# Nanobody edits against a putative endonuclease from Sphingomonadales

The target is a putative endonuclease from Sphingomonadales.

Target sequence: MEKGGWLYMTSDRYRGGIYTGVSSHLQRRIWQHREGSGSVFVREYGFTRLVYAERYDEIEHAIRREKAVKKWRREWKIRLIEAMNPDWEDMFDRLGGAL

Starting nanobody, numbered sequentially along the chain: DVQLVESGGGLVQPGGSLRLSCAASGRSLSLYHSGWFRQAPGKEREFVVAITFFGSKKDAVSLEGRFTISRDNAKNTVYLQINSLRPEDTAVYYCASGSNGVLLSFGTPDGGDYWGQGTLVTVSS

Backbone model:
Amino acid sequence: MEKGGWLYMTSDRYRGGIYTGVSSHLQRRIWQHREGSGSVFVREYGFTRLVYAERYDEIEHAIRREKAVKKWRREWKIRLIEAMNPDWEDMFDRLGGAL
Amino acid sequence: DVQLVESGGGLVQPGGSLRLSCAASGRSLSLYHSGWFRQAPGKEREFVVAITFFGSKKDAVSLEGRFTISRDNAKNTVYLQINSLRPEDTAVYYCASGSNGVLLSFGTPDGGDYWGQGTLVTVSS
């Protein structure tokens, strides 16, 4: 069990809707979203594409970041995503390095 | 504690190549973004290249693709391959590891990032 945590964002398409979340185990959390057991919001709107993630050494830091980012304007969230993932590619299959 | 240690710097001829290494401890680089920055005498530190935890790469457009980052997760090490070296590439090169992709894209060192001590690359004129 890792001590740290992830702030992450999911979406349904290129520049689509944005769901912001936090998890101590990102791969399992994204699996839950894709199977419909993660969040009612994600299940209802289909925001299952992992488009952004940040790793923190302590889960409390990731939680603090998530609370701040949830208050951001949409254009700031888009800039954050596109700084590392300009095409909003699904990063889920690339989490193997994070496992 | 997180520690980044650069190596591989030295004196090279123009047109030559170098490979710099950055070995990390206290943090798995596969979980974080990594990057290379450089600082020439009398100048500000500037962004060179970065690799995200998921493998996407970004480089400074002004460097014309001469700088390539790679990562070996098994050795917990990132590399900087520098080709077609020019005298203006003379600088101290720094490795960095961080959580915030905006910080890596804009080259700021704050926000929970860790930095190595730097390794000097000198290109003879």

All structures and outcomes described here are computed predictions, and none has been measured.

## Round 1: L31M+Y32I+F54Y

With L31M+Y32I+F54Y, the modelled interface deteriorates sharply against the starting design, which serves as the baseline. Before the edits, binder Leu31 and Tyr32 lie against target Arg55, binder Tyr32 hydrogen-bonds to target Asp57, and binder Phe54 contacts target Met84, Met91 and Arg94. Isoleucine lacks the tyrosine hydroxyl, a plausible cost, but the variant cannot be placed reliably and no edit can be singled out.

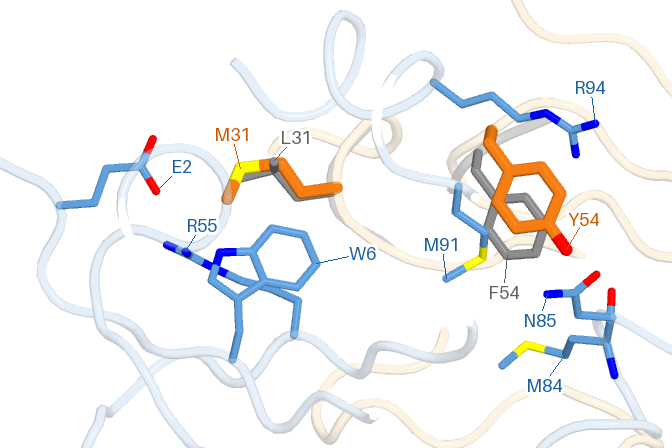
L31M and F54Y laid onto the baseline pose near target Trp6, Arg55, Met84 and Arg94, with old side chains gray, new ones orange and target residues blue. The close-ups each come from a single predicted structure, whose polar contacts are dashed; the discussion ignores those that don't recur across predictions.

## Round 2: L31W+S99A

The predicted effect of L31W+S99A is neutral, and the baseline stays. In CDR1, binder Trp31 trades contact with target Trp6 for target Leu99 and a hydrogen bond to the target's Ala98 backbone. In CDR3, binder Ala99 still meets target Tyr56 but loses the serine's hydrogen bond to the target's Arg55 backbone. Gains and losses may cancel.

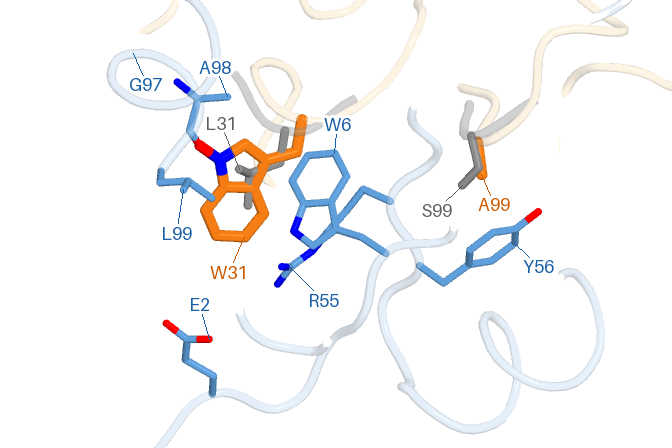
L31W and S99A beside target Trp6, Arg55, Tyr56, Ala98 and Leu99.

## Round 3: L31G+V102A

L31G+V102A improves the modelled interface and becomes the baseline. Binder Gly31 only grazes target Trp6, Arg55 and Ala98, where leucine was packed, but neighbouring Ser30 gains a backbone hydrogen bond to target Arg55 and contact with target Leu99. Glycine may let the loop settle differently. Binder residue 102 remains marginal, near target Leu80.

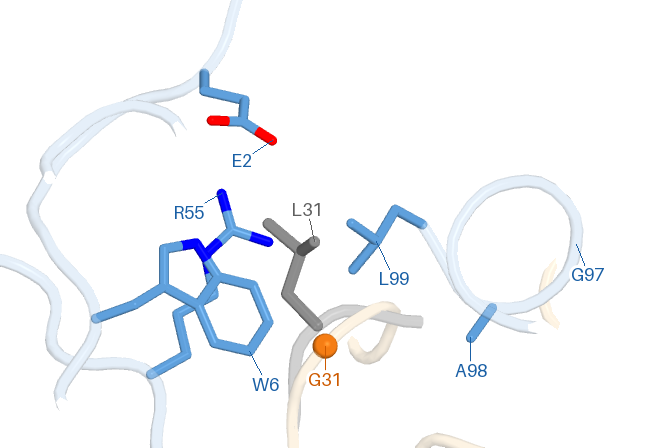
L31G beside target Trp6, Arg55, Ala98 and Leu99.

## Round 4: F54W

F54W leaves the modelled interface about as good as before and is not kept. Binder Trp54 covers target Met84, Met91 and Arg94 as phenylalanine does, although the baseline's backbone hydrogen bond to that arginine disappears. This patch seems to accept a larger aromatic ring without rewarding it.

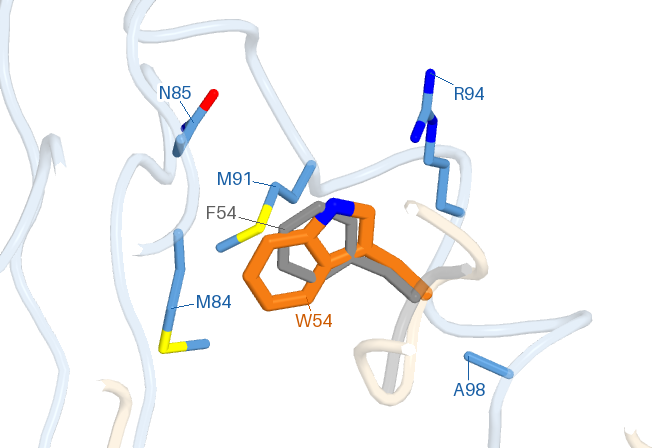
F54W beside target Met84, Met91 and Arg94.

## Round 5: T52W

T52W has a positive predicted effect and joins the baseline. In CDR2, binder Thr52 contacts only target Met84, whereas tryptophan also reaches target Ala83. The edit is made alone, so the gain is its own, probably because the broad indole ring buries more of this nonpolar helix surface.

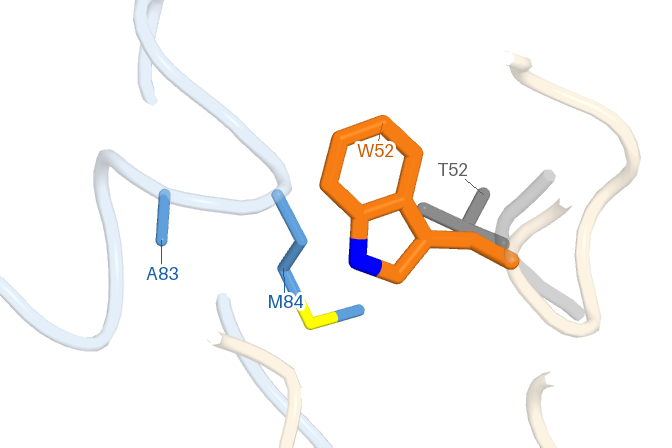
T52W beside target Ala83 and Met84.

## Round 6: S99K+Y114F

For S99K+Y114F the predicted effect is strongly negative, and both edits are dropped. Binder Ser99 hydrogen-bonds to the target's Arg55 backbone and rests against target Tyr56, while binder Tyr114 only brushes target Asp57. A long, charged lysine may not fit where serine does, though the variant has no dependable placement to confirm this.

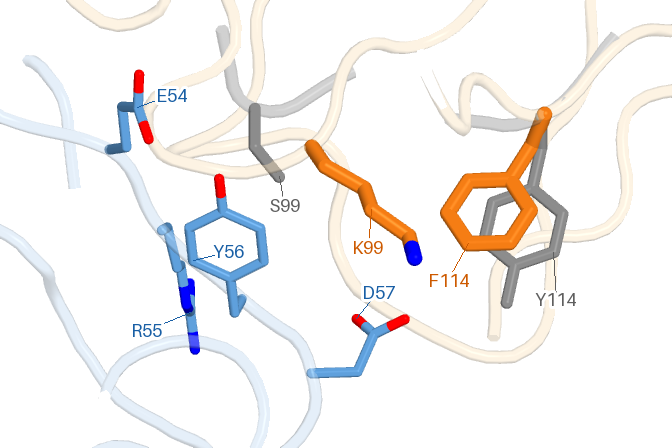
S99K and Y114F laid onto the baseline pose near target Arg55, Tyr56 and Asp57.

## Round 7: R27Y+F53L

The modelled interface deteriorates greatly with R27Y+F53L, so the baseline holds. Tyrosine cannot reproduce the salt bridge from binder Arg27 to target Asp57. Leucine offers less surface than binder Phe53 to the hydrophobic patch of target Trp6, Ala53, Met91, Leu95 and Ala98. Either change could explain why the variant's position on the target becomes uncertain.

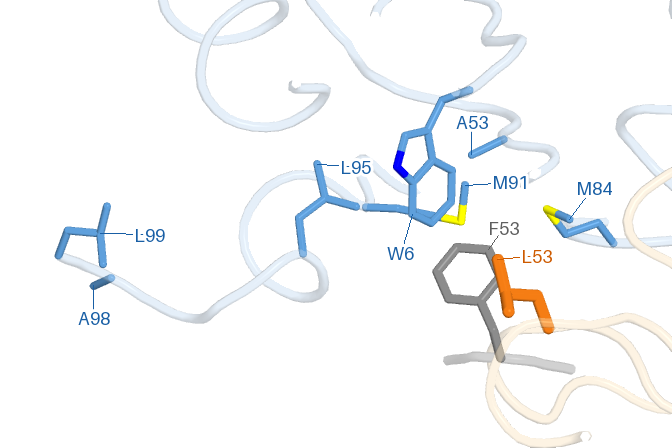
F53L among target Trp6, Ala53, Met91, Leu95 and Ala98.

## Round 8: F53W+G101A

F53W+G101A has a negative predicted effect and is set aside. Binder Trp53 keeps the phenylalanine's partners and adds a hydrogen bond to the target's Ala53 backbone. Binder Ala101 retains its backbone bond to target Tyr52 and reaches target Met84, and binder Asn100 meets target Glu54. Binder Phe54 loses its backbone bond to target Arg94, but that loss is tolerated in round 4, so the contacts do not readily explain the decline.

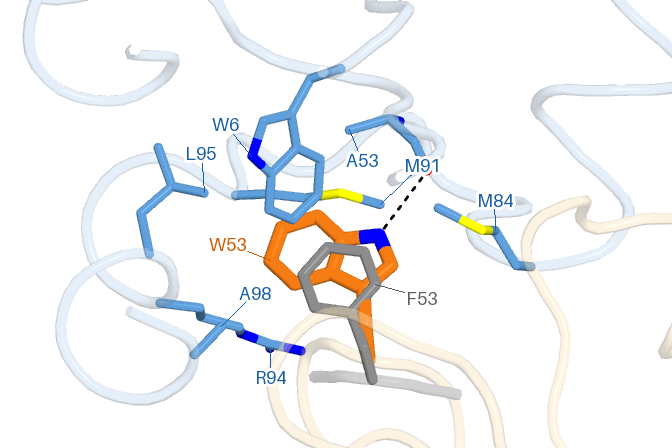
F53W among target Trp6, Ala53, Met91, Arg94 and Leu95.

## Round 9: S30N+Y32V+G111L

Under S30N+Y32V+G111L the modelled interface deteriorates severely, and the baseline is retained. Binder Tyr32 lies along target Arg55 and Tyr56 and hydrogen-bonds to both the backbone and side chain of target Asp57, a role valine cannot fill. Binder Ser30 also engages target Arg55, and binder Gly111 skims target His61. Without a reliable complex, the contributions remain unresolved.

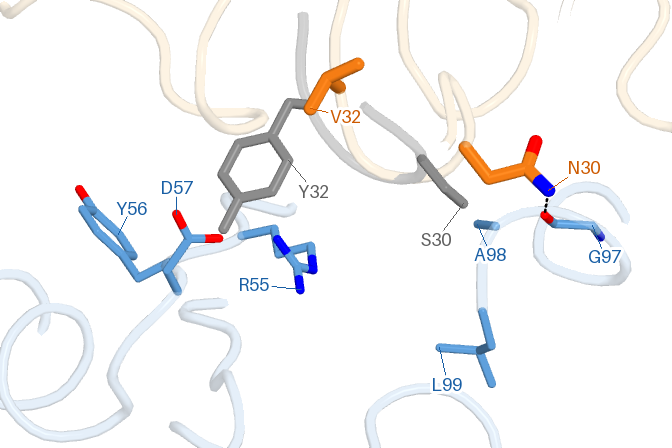
S30N and Y32V near target Arg55, Tyr56, Asp57 and Leu99.

## Round 10: G31L

The reversion G31L has a negative predicted effect, so glycine stays. Binder Leu31 presses against target Trp6, Arg55 and Leu99, but binder Ser30 loses its backbone hydrogen bond to target Arg55. In this baseline, the loop arrangement that glycine allows appears to be worth more than the added packing.

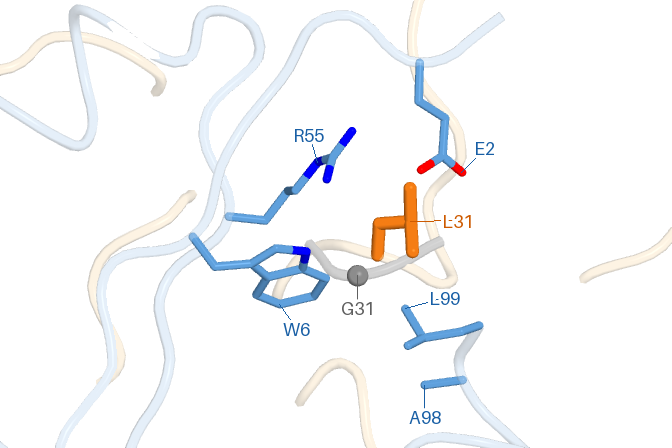
G31L beside target Trp6, Arg55 and Leu99.

## Round 11: F53T+G101D

F53T+G101D makes the modelled interface deteriorate sharply and is discarded. A small, polar threonine replaces binder Phe53 at the hydrophobic patch around target Trp6 and Leu95. Aspartate adds bulk and charge where the binder's Gly101 backbone bonds to target Tyr52. Both are plausible mismatches, but no trustworthy arrangement of the complex emerges.

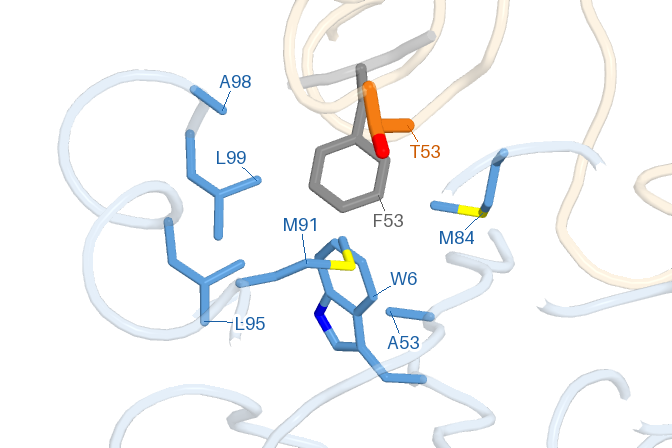
F53T laid onto the baseline pose near target Trp6, Ala53, Met91 and Leu95.

## Round 12: S30A+F53L+Y114E

The predicted effect of S30A+F53L+Y114E is strongly negative, and none of the edits is kept. Binder Leu53 holds target Trp6 and Ala53 but no longer reaches target Met91, Leu95 or Ala98, although binder Phe54 picks up target Ala53 and Leu95. Binder Ala30 loses the serine's contacts, and binder Glu114 brings a negative charge close to target Asp57. Thinner packing and repulsion may both contribute.

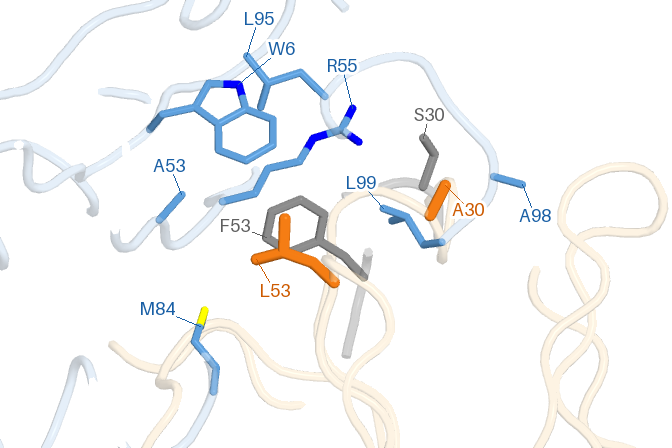
F53L and S30A near target Trp6, Ala53, Arg55 and Leu95.

## Round 13: R27P+Y32K

With R27P+Y32K, the modelled interface deteriorates greatly and the baseline stands. Binder Pro27 touches target Asp57 without the arginine's salt bridge. Binder Lys32 forms its own bridge to that aspartate, but gives up the tyrosine's packing and sits near the positive target Arg55. Binder Phe54 also loses its backbone bond to target Arg94. The relocated salt bridge apparently cannot offset these costs.

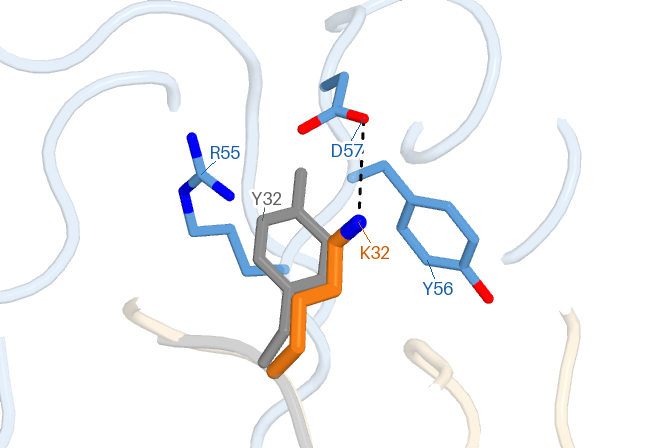
Y32K beside target Arg55, Tyr56 and Asp57.

## Round 14: W52Y+G101M+A102E

W52Y+G101M+A102E yields a negative predicted effect and is not adopted. Binder Tyr52 keeps the tryptophan's partners and hydrogen-bonds to the target's Ala83 backbone. Binder Glu102 gains a salt bridge to target Arg79, and binder Asn100 bonds to target Tyr52 and Glu54. However, binder Met101 loses the glycine's backbone bond to target Tyr52, and binder Ser56 loses its bond to target Arg94. The original bonds may matter more than the new ones.

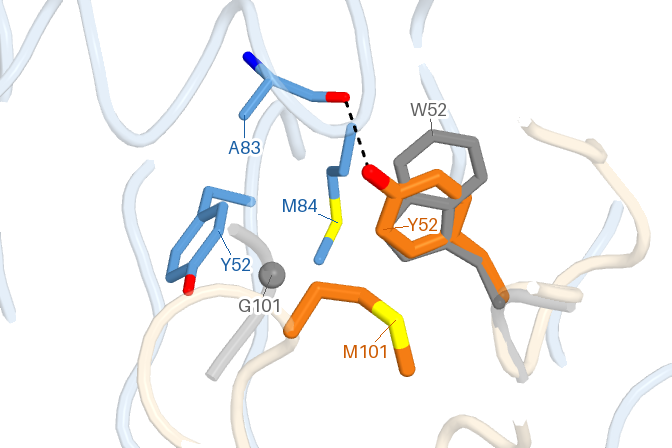
W52Y and G101M near target Tyr52, Ala83 and Met84.

## Round 15: S99W+N100R

A large deterioration of the modelled interface follows S99W+N100R, leaving the baseline in place. Tryptophan removes the hydroxyl of binder Ser99 and may crowd the target strand at Arg55 and Tyr56. Binder Asn100 sits loosely near target Glu54 and Arg65, where arginine could meet either attraction or repulsion. The variant's placement is too uncertain to assess these possibilities.

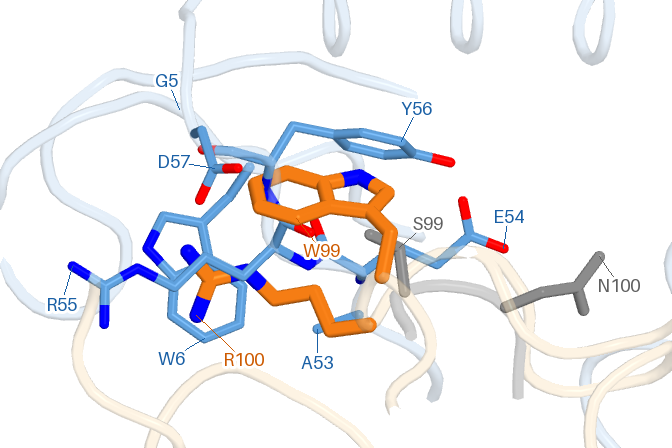
S99W and N100R laid onto the baseline pose near target Glu54, Arg55 and Tyr56.

## Round 16: G31L+H33N+L104F

With G31L+H33N+L104F, the modelled interface improves, and all three edits enter the baseline. Binder Leu31 packs against target Trp6 and Arg55, binder Asn33 gives up the histidine's contact with target Met84, and binder residue 104 has no stable target contact before or after. Binder Ser30 and Phe54 lose their backbone bonds to the target. These contacts do not explain the gain. Because G31L alone is unfavorable in round 10, the benefit appears to require H33N, L104F or both, perhaps through loop shape.

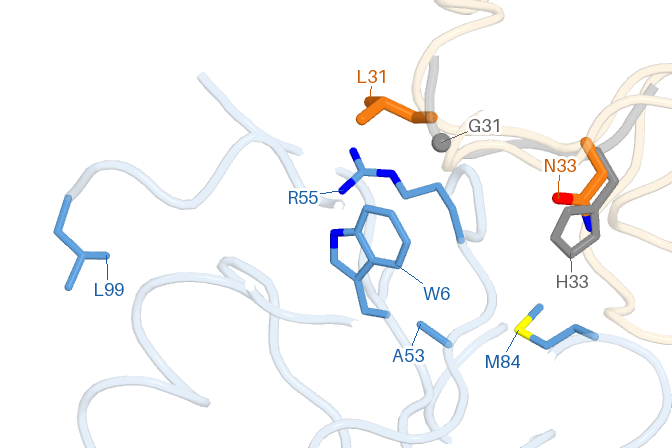
G31L and H33N near target Trp6, Arg55 and Met84.

## Round 17: Y32S+F53I+F54Y

Y32S+F53I+F54Y has a strongly negative predicted effect and is rejected. Serine is probably too short to span target Arg55 to Asp57 as binder Tyr32 does. Binder Ile53 removes the ring facing target Trp6 and Leu95, and binder Tyr54 adds a hydroxyl at a site bordered by target methionines. The variant cannot be positioned with confidence, so these explanations are tentative.

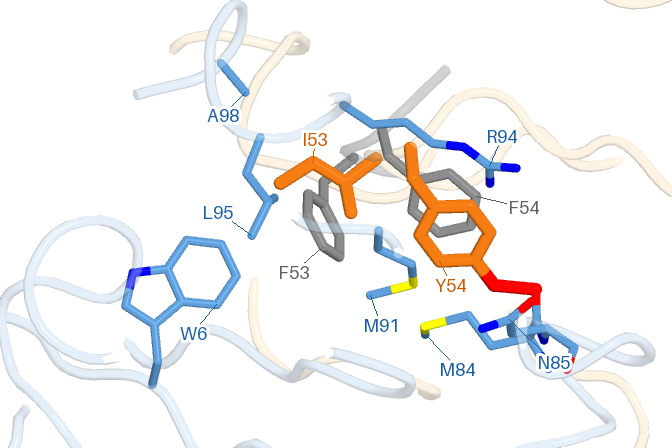
F53I and F54Y near target Trp6, Met84, Met91, Arg94 and Leu95.

## The resulting design

The best design is that of round 16, whose modelled interface is confidently predicted and greatly improved over the start. It carries H33N+T52W+V102A+L104F, with position 31 back at its original leucine.

Final sequence: DVQLVESGGGLVQPGGSLRLSCAASGRSLSLYNSGWFRQAPGKEREFVVAIWFFGSKKDAVSLEGRFTISRDNAKNTVYLQINSLRPEDTAVYYCASGSNGALFSFGTPDGGDYWGQGTLVTVSS

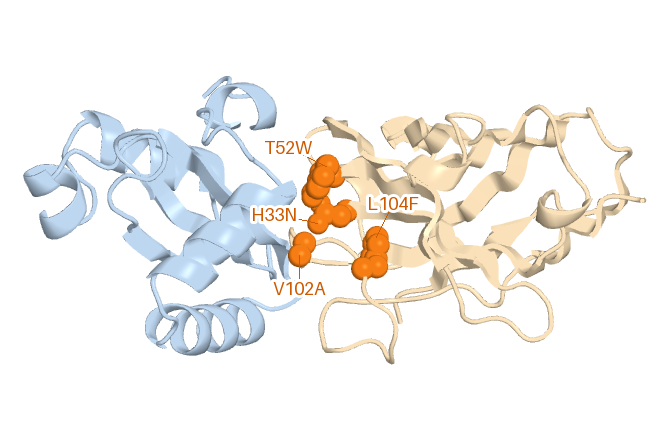
The whole final complex, with the target pale blue, the binder pale orange and side chains that differ from the start as orange spheres.

## What the predictions favor

The predictions favor an aromatic cluster in CDR2. Binder Trp52 covers target Met84 and is the clearest single gain. Binder Phe53 fits against target Trp6, Ala53, Met91 and Leu95, and every variant replacing it fares worse, though always alongside other edits. Binder position 54 accepts phenylalanine or tryptophan against target Met84, Met91 and Arg94.

Along target Arg55 to Asp57, the favored binder has Arg27 for the salt bridge, Tyr32 for combined packing and hydrogen bonding, and a small residue at 99. It also keeps Gly101, whose backbone bonds to target Tyr52, and Ser56, which bonds to target Arg94. Binder position 31 can vary: glycine beats leucine in a direct comparison, yet the best design has leucine together with Asn33 and Phe104.

The predictions, mostly from combined edits, argue against removing the rings at binder positions 32 and 53, adding bulk at 99 or 101, and placing like charges beside target Arg55 or Asp57. Extra contacts alone are no assurance of a better modelled interface.